# Antibody substitutions at an acidic site on a Longispora ketosteroid isomerase-like protein

An arginine projects from a β-strand of the Longispora ketosteroid isomerase-like protein, a positive charge among many aspartates and glutamates. This strand, an adjacent alanine-rich helical surface and nearby loops form the site addressed here by an antibody Fv. All structures and outcomes come from computational prediction rather than measurement, so real binding may differ.

Target sequence: MSDILETIDTLYAALDARDGDAMAACYHPEARFRDPLFDLRGAEIGAMWRMLTSRSEDLRAEVSDIRVTGDTKALAHWTARYTFGQRPVVNEVRAAYRFADDARIIDHVDAFDLTYWAGQALGGIPALVTRMPGGAGLLRRKVRRQLDAHMAQSGE

Starting Fv: VH: QVQLVQSGSELKKPGASVKVSCKASGYNFTRYFMNWVRQAPGQGLEWMGWIIPGIEYPTYAQGFTGRFVFSLDTSVSTAYLQISSLKAEDTAVYYCARQPLVRYKNLDYIEGMDVWGQGTTVTVSS VL: DIQMTQSPSTLSASVGDRVTITCRASQSIRDELAWYQQKPGKAPKLLIYKASTLLSGVPSRFSGSGSGTEFTLTISSLQPDDFATYYCQQSFSRPWTFGQGTKLEIK

A model of the two together, with the target as the first chain:
């Protein structure tokens, strides 16, 4: 068992506990993170997880299908279940990671179906908008503004 | 076979420091949170926080963010609670307790502290 | 923080009695509640997690029920070994919080 597997386990244990600070500690200071909603670097990654975990009262996460694919690379599947506003969400995520020498995450890509997520979280009309040209971009810009506001308020 | 063994009772004066140890055996130390729980004389249980062993990351409940420090030595599977600037109100029994770290899909997850240390009594008197 | 309130604070009962202890949460915790037993001078022992799941090795006379904000621990036929203090604990939102305890005494 390598330190890489401990890092992956720790990341999802922290997410399941809604511990954004512990999640941030899993990343290298120069890490990159991308998913359908965010494209982040460095301290922004921790800020995003702190924002998301602080806003959820009921999020639970579980992990599966962890595979080491190289000395510094791995894949996993994970599921988050939570309420967004008044709406239940189940998000199925495929993750790819690259690790620094100290086993902290230095590159992290999450993939999930944005339209399906938007349908669950926001409703049918926003889901339809994510299929239109520029629609996903509008949502990404909105979530970026929320993150920027969070970082300004928290002094991150 | 799975057990947590804590260091012995301590009698201290106000202003001193104490370090309580909690040695784990019979399981994979890095697969469980280590919780600390306080019980003042005649009182109920109070969660102090936990530490995540893989990244040595402590999380403290609000009332424990100052004089209380959690740490680990994974090479000997031991968790530590250090209390500095001891006050009379720190008189209590301090427990360590493990809790499973990771929720894996399709596996039963014990949502609780399933194994406890025997407790360490810290008495602070003038 | 989520406050956990147990009732009663003290319960007197005889061997063979059916007893029920109630735990109320200040907001919904879904089923994320555990029950512990503590005897004087001893560490707590986990009995039940996820509101109703009995930990392996715990006698079947113990059962738990409830969800949301109201939970119960039931002992179907009280045994001499069951006289202890019982605590509920939520693991829904940090900080984890315990109820104030219910002392089960011999009548």
């Amino acid at each position: 068992m390598s330190d890489i597997l401990e890092t992956i386990d720790t990341l999802y244990a922290a997410l399941d506990a809604r511990d954004g600070d512990a999640m941030a500690a899993c990343y290298h200071p120069e890490a990159r993170f991308r998913d359908p909603l965010f494209d982040l670097r460095g301290a922004e990654i921790g800020a995003m997880w702190r924002m998301l975990t602080s806003r959820s009262e009921d999020l639970r996460a579980e992990v599966s299908d962890i595979r080491v694919t190289g000395d510094t690379k791995a894949l996993a599947h994970w599921t988050a279940r939570y309420t967004f506003g008044q709406r239940p969400v189940v998000n199925e995520v495929r993750a790819a990671y690259r690790f620094a020498d100290d086993a902290r995450i230095i590159d992290h890509v999450d993939a999930f179906d944005l339209t399906y997520w938007a349908g669950q979280a926001l409703g049918g009309i926003p889901a339809l908008v994510t299929r239109m040209p520029g629609g996903a971009g509008l949502l990404r810009r909105k979530v970026r503004r929320q993150l920027d506001a969070h970082m300004a308020q928290s002094g991150e | 076979q799975v057990q947590l063994v804590q260091s012995g009772s301590e009698l201290k004066k106000p202003g001193a420091s104490v370090k309580v140890s909690c040695k784990a055996s019979g399981y994979n130390f890095t697969r469980y949170f280590m919780n600390w729980v306080r019980q003042a004389p005649g009182q109920g249980l109070e969660w102090m926080g936990w530490i995540i062993p893989g990244i040595e990351y402590p999380t403290y409940a609000q009332g424990f963010t100052g004089r209380f420090v959690f740490s680990l030595d994974t090479s000997v599977s031991t968790a530590y609670l250090q209390i500095s600037s001891l006050k009379a109100e720190d008189t209590a029994v301090y427990y360590c307790a493990r809790q499973p770290l990771v929720r894996y899909k399709n596996l039963d997850y014990i949502e609780g502290m399933d194994v406890w240390g025997q407790g360490t009594t810290v008495t602070v008197s003038s | 923080d989520i406050q956990m309130t147990q009732s009663p604070s003290t319960l007197s009962a005889s061997v063979g009695d059916r007893v029920t202890i109630t735990c109320r949460a200040s907001q919904s915790i879904r089923d994320e509640l555990a029950w512990y037993q503590q005897k004087p001078g001893k560490a707590p022992k986990l009995l039940i997690y996820k509101a109703s799941t009995l930990l392996s090795g715990v006698p079947s006379r113990f059962s738990g029920s409830g969800s949301g904000t109201e939970f119960t621990l039931t002992i179907s036929s009280l045994q001499p070994d069951d006289f202890a203090t019982y605590y509920c604990q939520q693991s829904f939102s940090r900080p984890w919080t315990f109820g104030q305890g219910t002392k089960l005494e011999i009548k």

Antibody residues carry the prefix H: (heavy) or L: (light) and are numbered sequentially along each chain. Target residues, such as that arginine, R60, have no prefix. Each mutant is compared with the parent, the best design up to that point.

## H:T30K

H:T30K, in CDR-H1, is predicted to boost binding greatly. Whereas threonine only grazes E6 on the target helix, lysine lies against it and forms a salt bridge, which probably accounts for the gain. Elsewhere, the L:S91 backbone gains a hydrogen bond to R60, while L:E32 loses its packing against R60 and L:R94 its salt bridge to D19. This mutant becomes the parent.

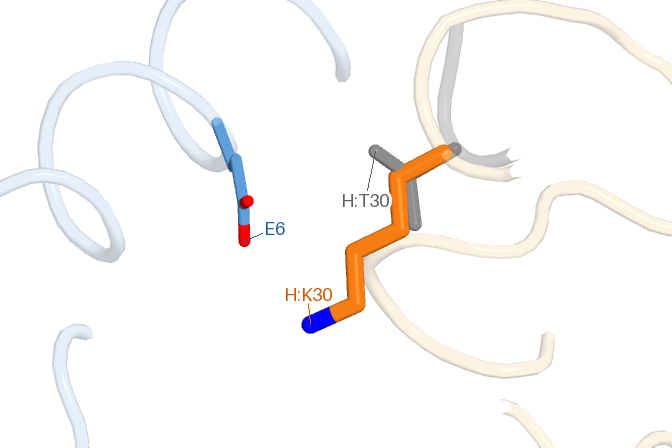
H:T30K beside E6, with the old side chain in gray, the new one in orange and the target in blue. Only one of the repeated predictions is pictured each time, with dashes for its possible hydrogen bonds; the text follows the consensus of the predictions, so the two can differ.

## H:Y57K, H:L107R and L:T53S

Together, H:Y57K, H:L107R and L:T53S are expected to enhance affinity. In CDR-H2, H:K57 keeps the tyrosine's contacts with D21 and A22 but not with A25. Neither H:107 (CDR-H3) nor L:53 (CDR-L2) engages the target consistently, before or after, and L:R30 now approaches the like-charged R18. Added positive charge may suit this acidic surface, but no single substitution can be credited. All three are carried forward.

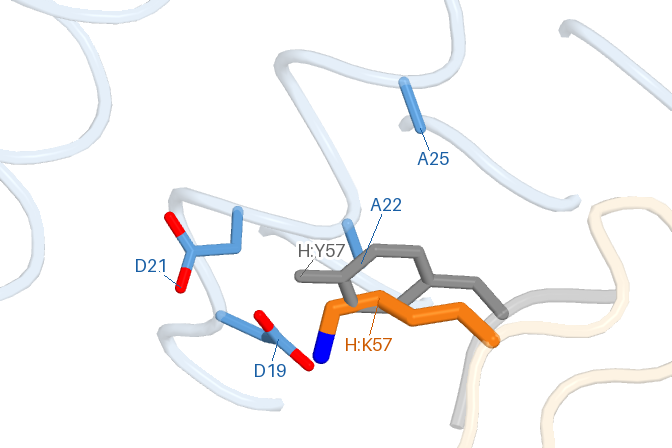
H:Y57K with target residues D19, D21, A22 and A25.

## H:L101D

The CDR-H3 mutant H:L101D ranks far worse. Leucine rests on A13, whereas aspartate finds no lasting partner. The Fv repositions, losing the H:E111–R60 salt bridge and the packing of H:K30 against E6. A carboxylate is probably a poor match for a nonpolar patch flanked by D9 and D16. Leucine stays.

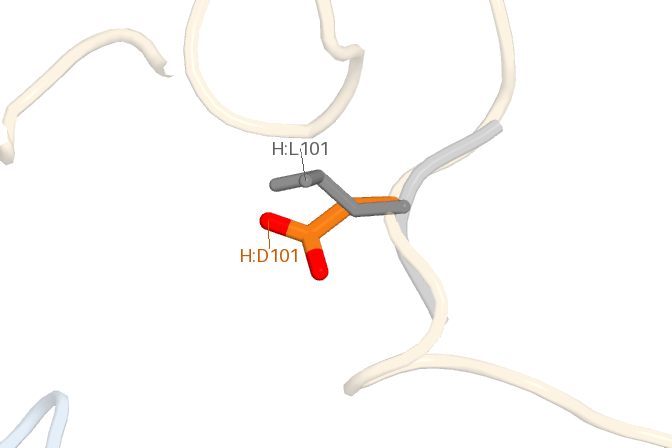
H:L101D, with the old binder laid onto the new pose and no target residue near enough to draw.

## L:R94W

L:R94W, in CDR-L3, is predicted to be strongly deleterious. The parent's arginine hydrogen-bonds to the backbone of A17, and with tryptophan the Fv cannot be placed reliably. A rigid, bulky ring may be unable to replace a flexible donor at the end of this helix. The substitution is discarded.

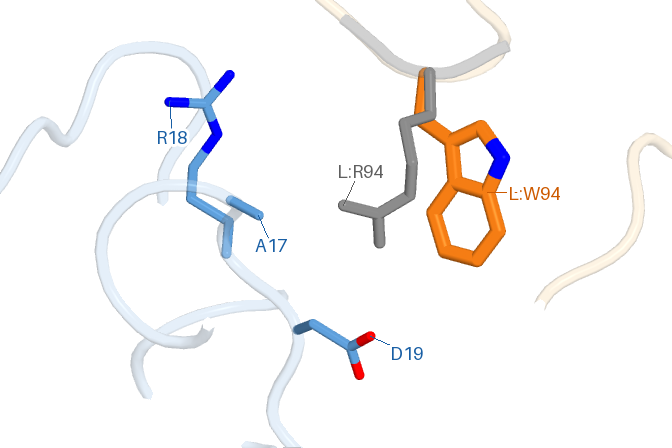
L:R94W laid onto the parent's pose, with A17, R18 and D19.

## H:R103F

Affinity is expected to fall sharply with H:R103F. Although close to R60, this CDR-H3 arginine forms a salt bridge with D16, lies against E62 and pairs backbone to backbone with V63. The mutant yields no dependable model of the complex, plausibly because phenylalanine offers these acidic neighbors neither charge nor side-chain hydrogen bonds. Arginine is retained.

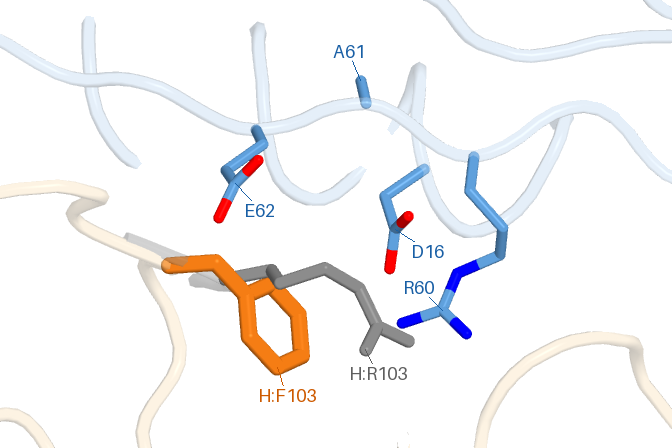
H:R103F with D16, R60, A61 and E62.

## L:F92A

L:F92A is predicted to be neutral. Alanine gives up the ring's contact with D58 but preserves the backbone hydrogen bond to R18, suggesting that the main chain matters more at this CDR-L3 position. L:R30 loses both a hydrogen bond to the D58 backbone and its proximity to R60, changes that may offset each other. The parent is unchanged.

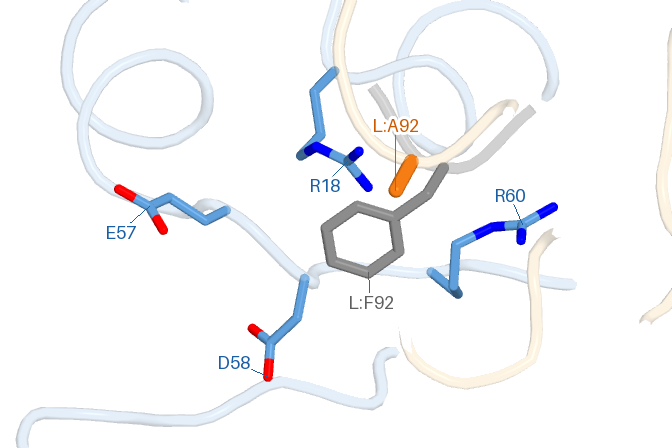
L:F92A with R18, E57, D58 and R60.

## H:F33M

H:F33M is predicted to diminish binding severely. The CDR-H1 phenylalanine only brushes A13, methionine has no consistent contact, and H:K30 no longer lies against E6. These small changes hardly explain so large an effect; the ring may support the neighboring antibody loops. Phenylalanine stays.

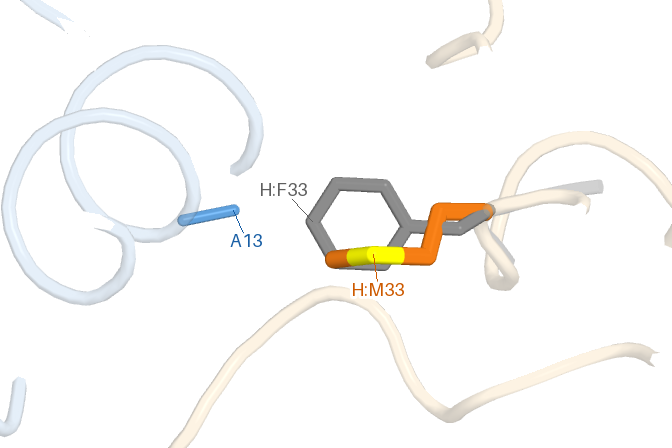
H:F33M beside A13.

## H:I52F

The CDR-H2 substitution H:I52F is predicted to be beneficial. Isoleucine makes only glancing contact with T10, D19 and A22, while phenylalanine settles against A13, A14, D19 and A22. The small alanine side chains appear to leave a shallow nonpolar surface that the ring covers more fully. This mutant is the new parent.

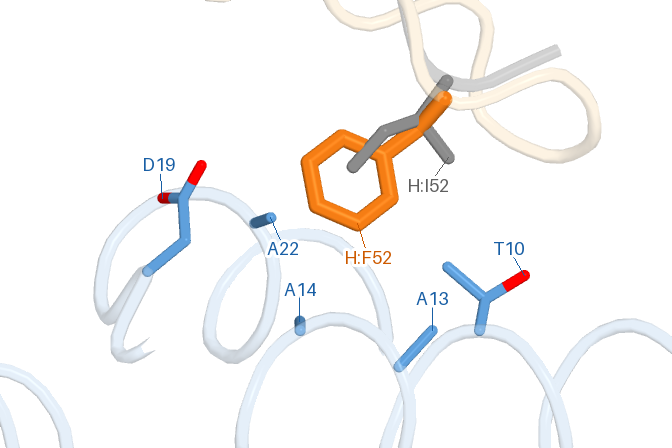
H:I52F with T10, A13, A14, D19 and A22.

## H:Y104T

H:Y104T ranks much worse than the parent. The CDR-H3 tyrosine spans helix and strand, hydrogen-bonding to D9 and resting on V63. With threonine, the placement of the Fv becomes uncertain. Despite its hydroxyl, threonine is presumably too short to serve both partners, and it is not adopted.

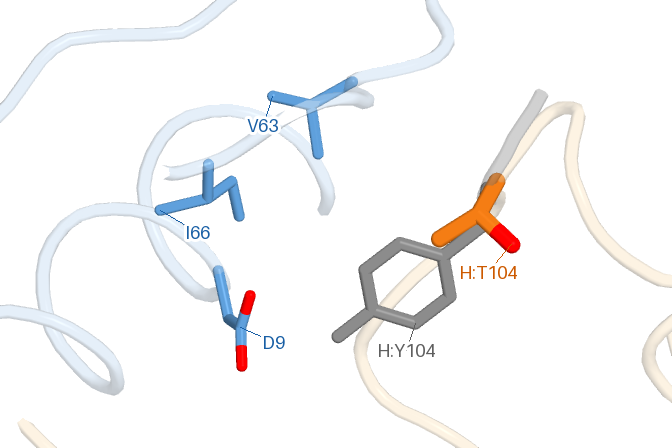
H:Y104T with D9, V63 and I66.

## L:S91N

No appreciable change in affinity is expected from L:S91N. Serine and asparagine both hydrogen-bond to R60 through the CDR-L3 backbone, which likely makes the exchange of small polar side chains unimportant. The parent keeps serine.

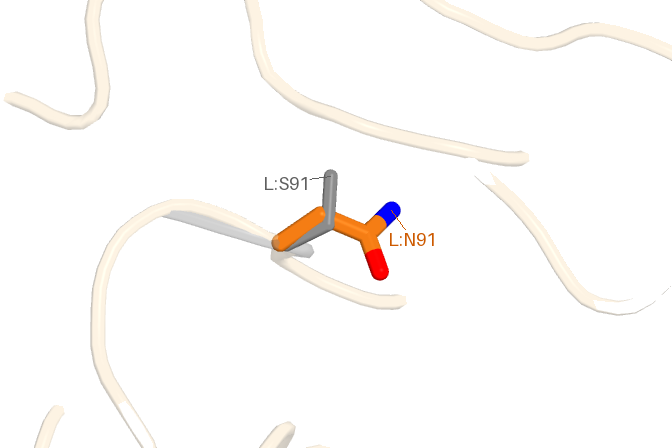
L:S91N, with no target residue close enough to be drawn.

## L:R30I

L:R30I, in CDR-L1, is expected to reduce affinity substantially. Arginine lies along D58 and hydrogen-bonds to its backbone, despite the nearby charges of R18 and R60. Isoleucine does not engage the target, and the L:S91 bond to R60 also disappears. With nothing replacing them, these losses apparently outweigh any relief from repulsion. The parent stands.

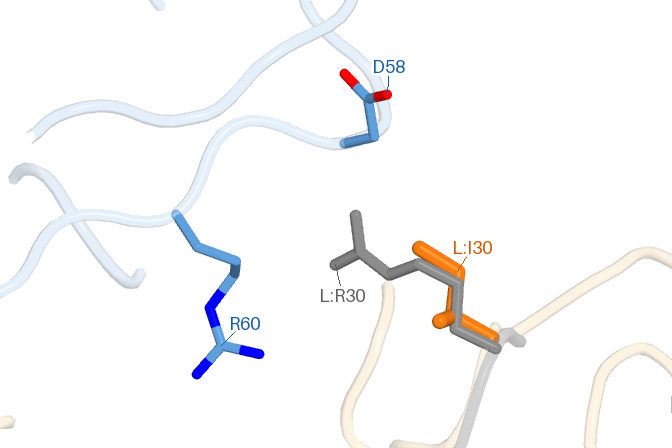
L:R30I with D58 and R60.

## H:E111R

The charge reversal H:E111R is predicted to be deleterious. In CDR-H3, glutamate forms a salt bridge with R60; arginine pairs with E62 instead but brings its own charge close to R60. The new pair seems not to compensate, so even this acidic site does not favor positive charge everywhere. Glutamate is kept.

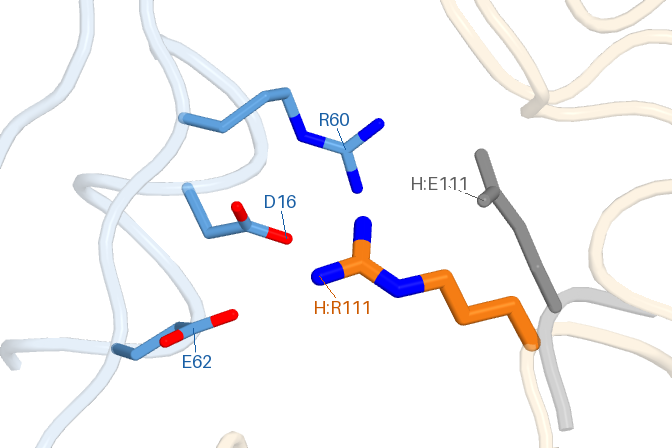
H:E111R with D16, R60 and E62.

## H:W50L, H:G54A and H:K57S

The CDR-H2 combination of H:W50L, H:G54A and H:K57S ranks far worse. Leucine loses the tryptophan's contact with A17. Serine merely skims A22, whereas the lysine, in the current parent, forms a salt bridge with D19 and lies against D21 and A22. H:54 remains marginal, near E6 and T10 instead of M1 and T10. A new H:I55 contact with C26 and a restored L:R94–D19 salt bridge evidently do not suffice. The individual effects cannot be separated, and none of the three is retained.

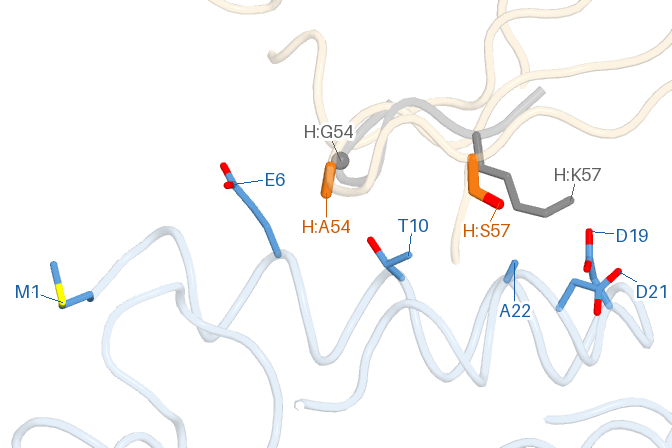
H:K57S and H:G54A with M1, E6, T10, D19, D21 and A22.

## H:R103N

H:R103N is predicted to diminish binding. Asparagine keeps the V63 backbone pairing, still touches D16 and hydrogen-bonds to the A61 backbone, but it loses the D16 salt bridge and the packing against R60 and E62. The H:K105–S64 contact and L:S91–R60 bond also go. The penalty is smaller than with phenylalanine, suggesting that polarity recovers part of what a long, charged side chain provides. Arginine remains.

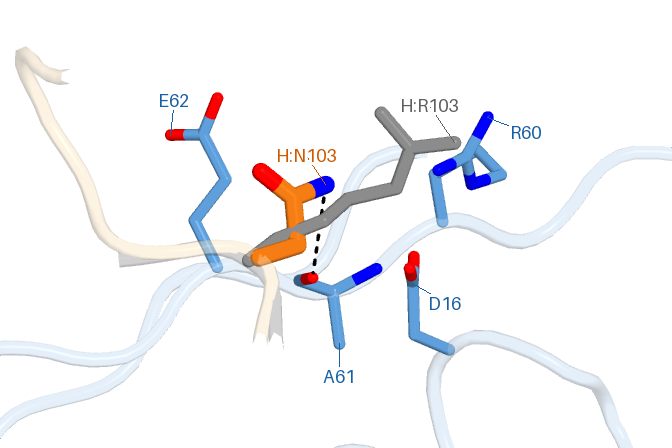
H:R103N with D16, R60, A61 and E62.

## L:R30A, L:S91W and L:F92R

In combination, L:R30A, L:S91W and L:F92R are predicted to be neutral. Alanine loses the L:R30 contacts with D58, and tryptophan meets R60 only lightly, without the backbone hydrogen bond. L:R92 retains the R18 bond and D58 contact, and adds a hydrogen bond to the E57 backbone. It may take over the role of L:R30 on this loop, which would explain the contrast with L:R30I, although no mutant isolates that effect. The parent is retained.

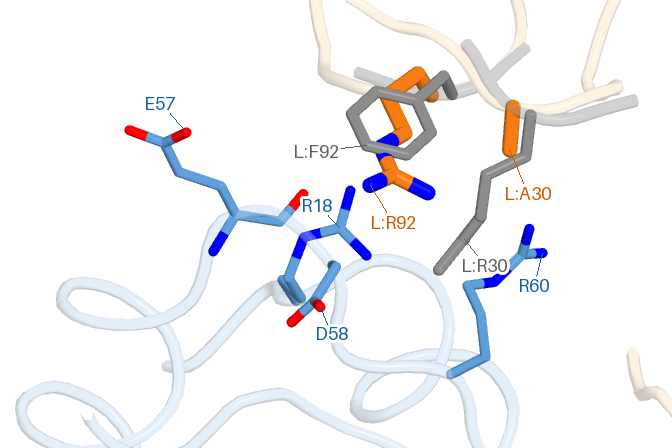
L:F92R and L:R30A with R18, E57, D58 and R60.

## H:F52H

A large drop in binding is predicted for H:F52H. Histidine lies against T10 in place of the phenylalanine's partners A13, A14, D19 and A22, and H:T59 loses its hydrogen bond to D19. Taken with the isoleucine result, this suggests that the patch prefers a side chain both broad and nonpolar. Phenylalanine is kept.

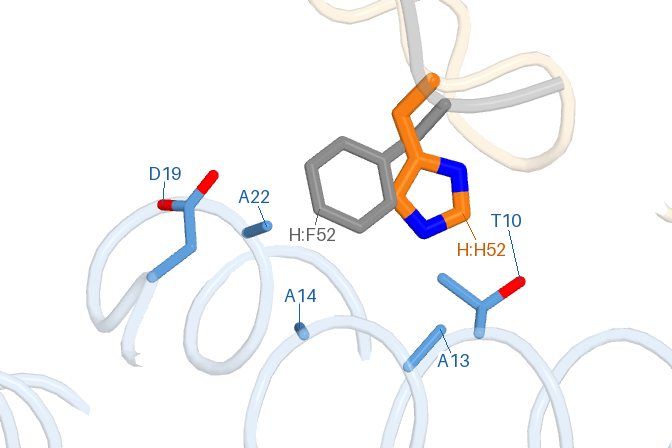
H:F52H with T10, A13, A14, D19 and A22.

## The resulting Fv

The best design carries H:T30K, H:I52F, H:Y57K, H:L107R and L:T53S. It ranks far better than the starting Fv, and its interface is modeled with confidence.

Final Fv: VH: QVQLVQSGSELKKPGASVKVSCKASGYNFKRYFMNWVRQAPGQGLEWMGWIFPGIEKPTYAQGFTGRFVFSLDTSVSTAYLQISSLKAEDTAVYYCARQPLVRYKNRDYIEGMDVWGQGTTVTVSS VL: DIQMTQSPSTLSASVGDRVTITCRASQSIRDELAWYQQKPGKAPKLLIYKASSLLSGVPSRFSGSGSGTEFTLTISSLQPDDFATYYCQQSFSRPWTFGQGTKLEIK

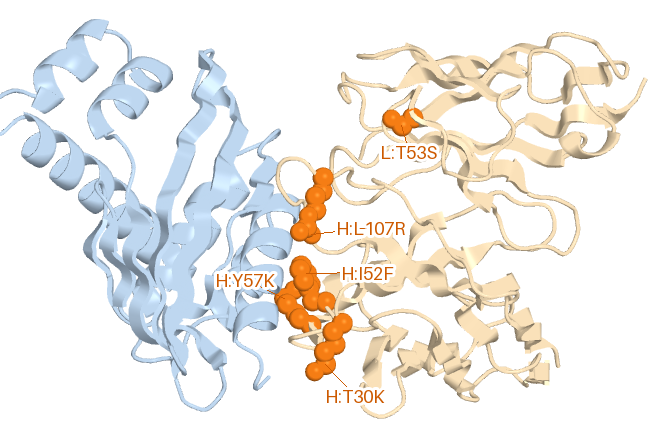
The final complex, with the target in pale blue, the binder in pale orange and side chains that differ from the start as orange spheres.

## What the target asks of a binder

The predictions favor nonpolar cover over the target's alanines, surrounded by matched charges. H:F52 and H:L101 supply that cover, alongside H:W50 and H:I55, while H:F33 seems to contribute indirectly. Long basic side chains suit the acidic residues: H:K30 at E6 and H:R103 at D16 have direct support, while H:R31 at D9 and H:K57 at D19 are not tested alone. R60 instead favors an acidic partner at H:111.

CDR-H3 holds the strand through backbone bonds from H:R103 and H:K105 to V63, with a tyrosine at H:104 reaching across to D9. In the light chain, the models favor arginine at L:94 and an arginine reaching the E57–D58 loop, from L:30 or possibly L:92. L:91 and L:92 are comparatively tolerant.

The predictions disfavor acidic or polar replacements over the alanines, positive charge at H:111, a short side chain at H:104, and hydrophobic replacements for the arginines that donate hydrogen bonds or form salt bridges, unless another residue takes up their role.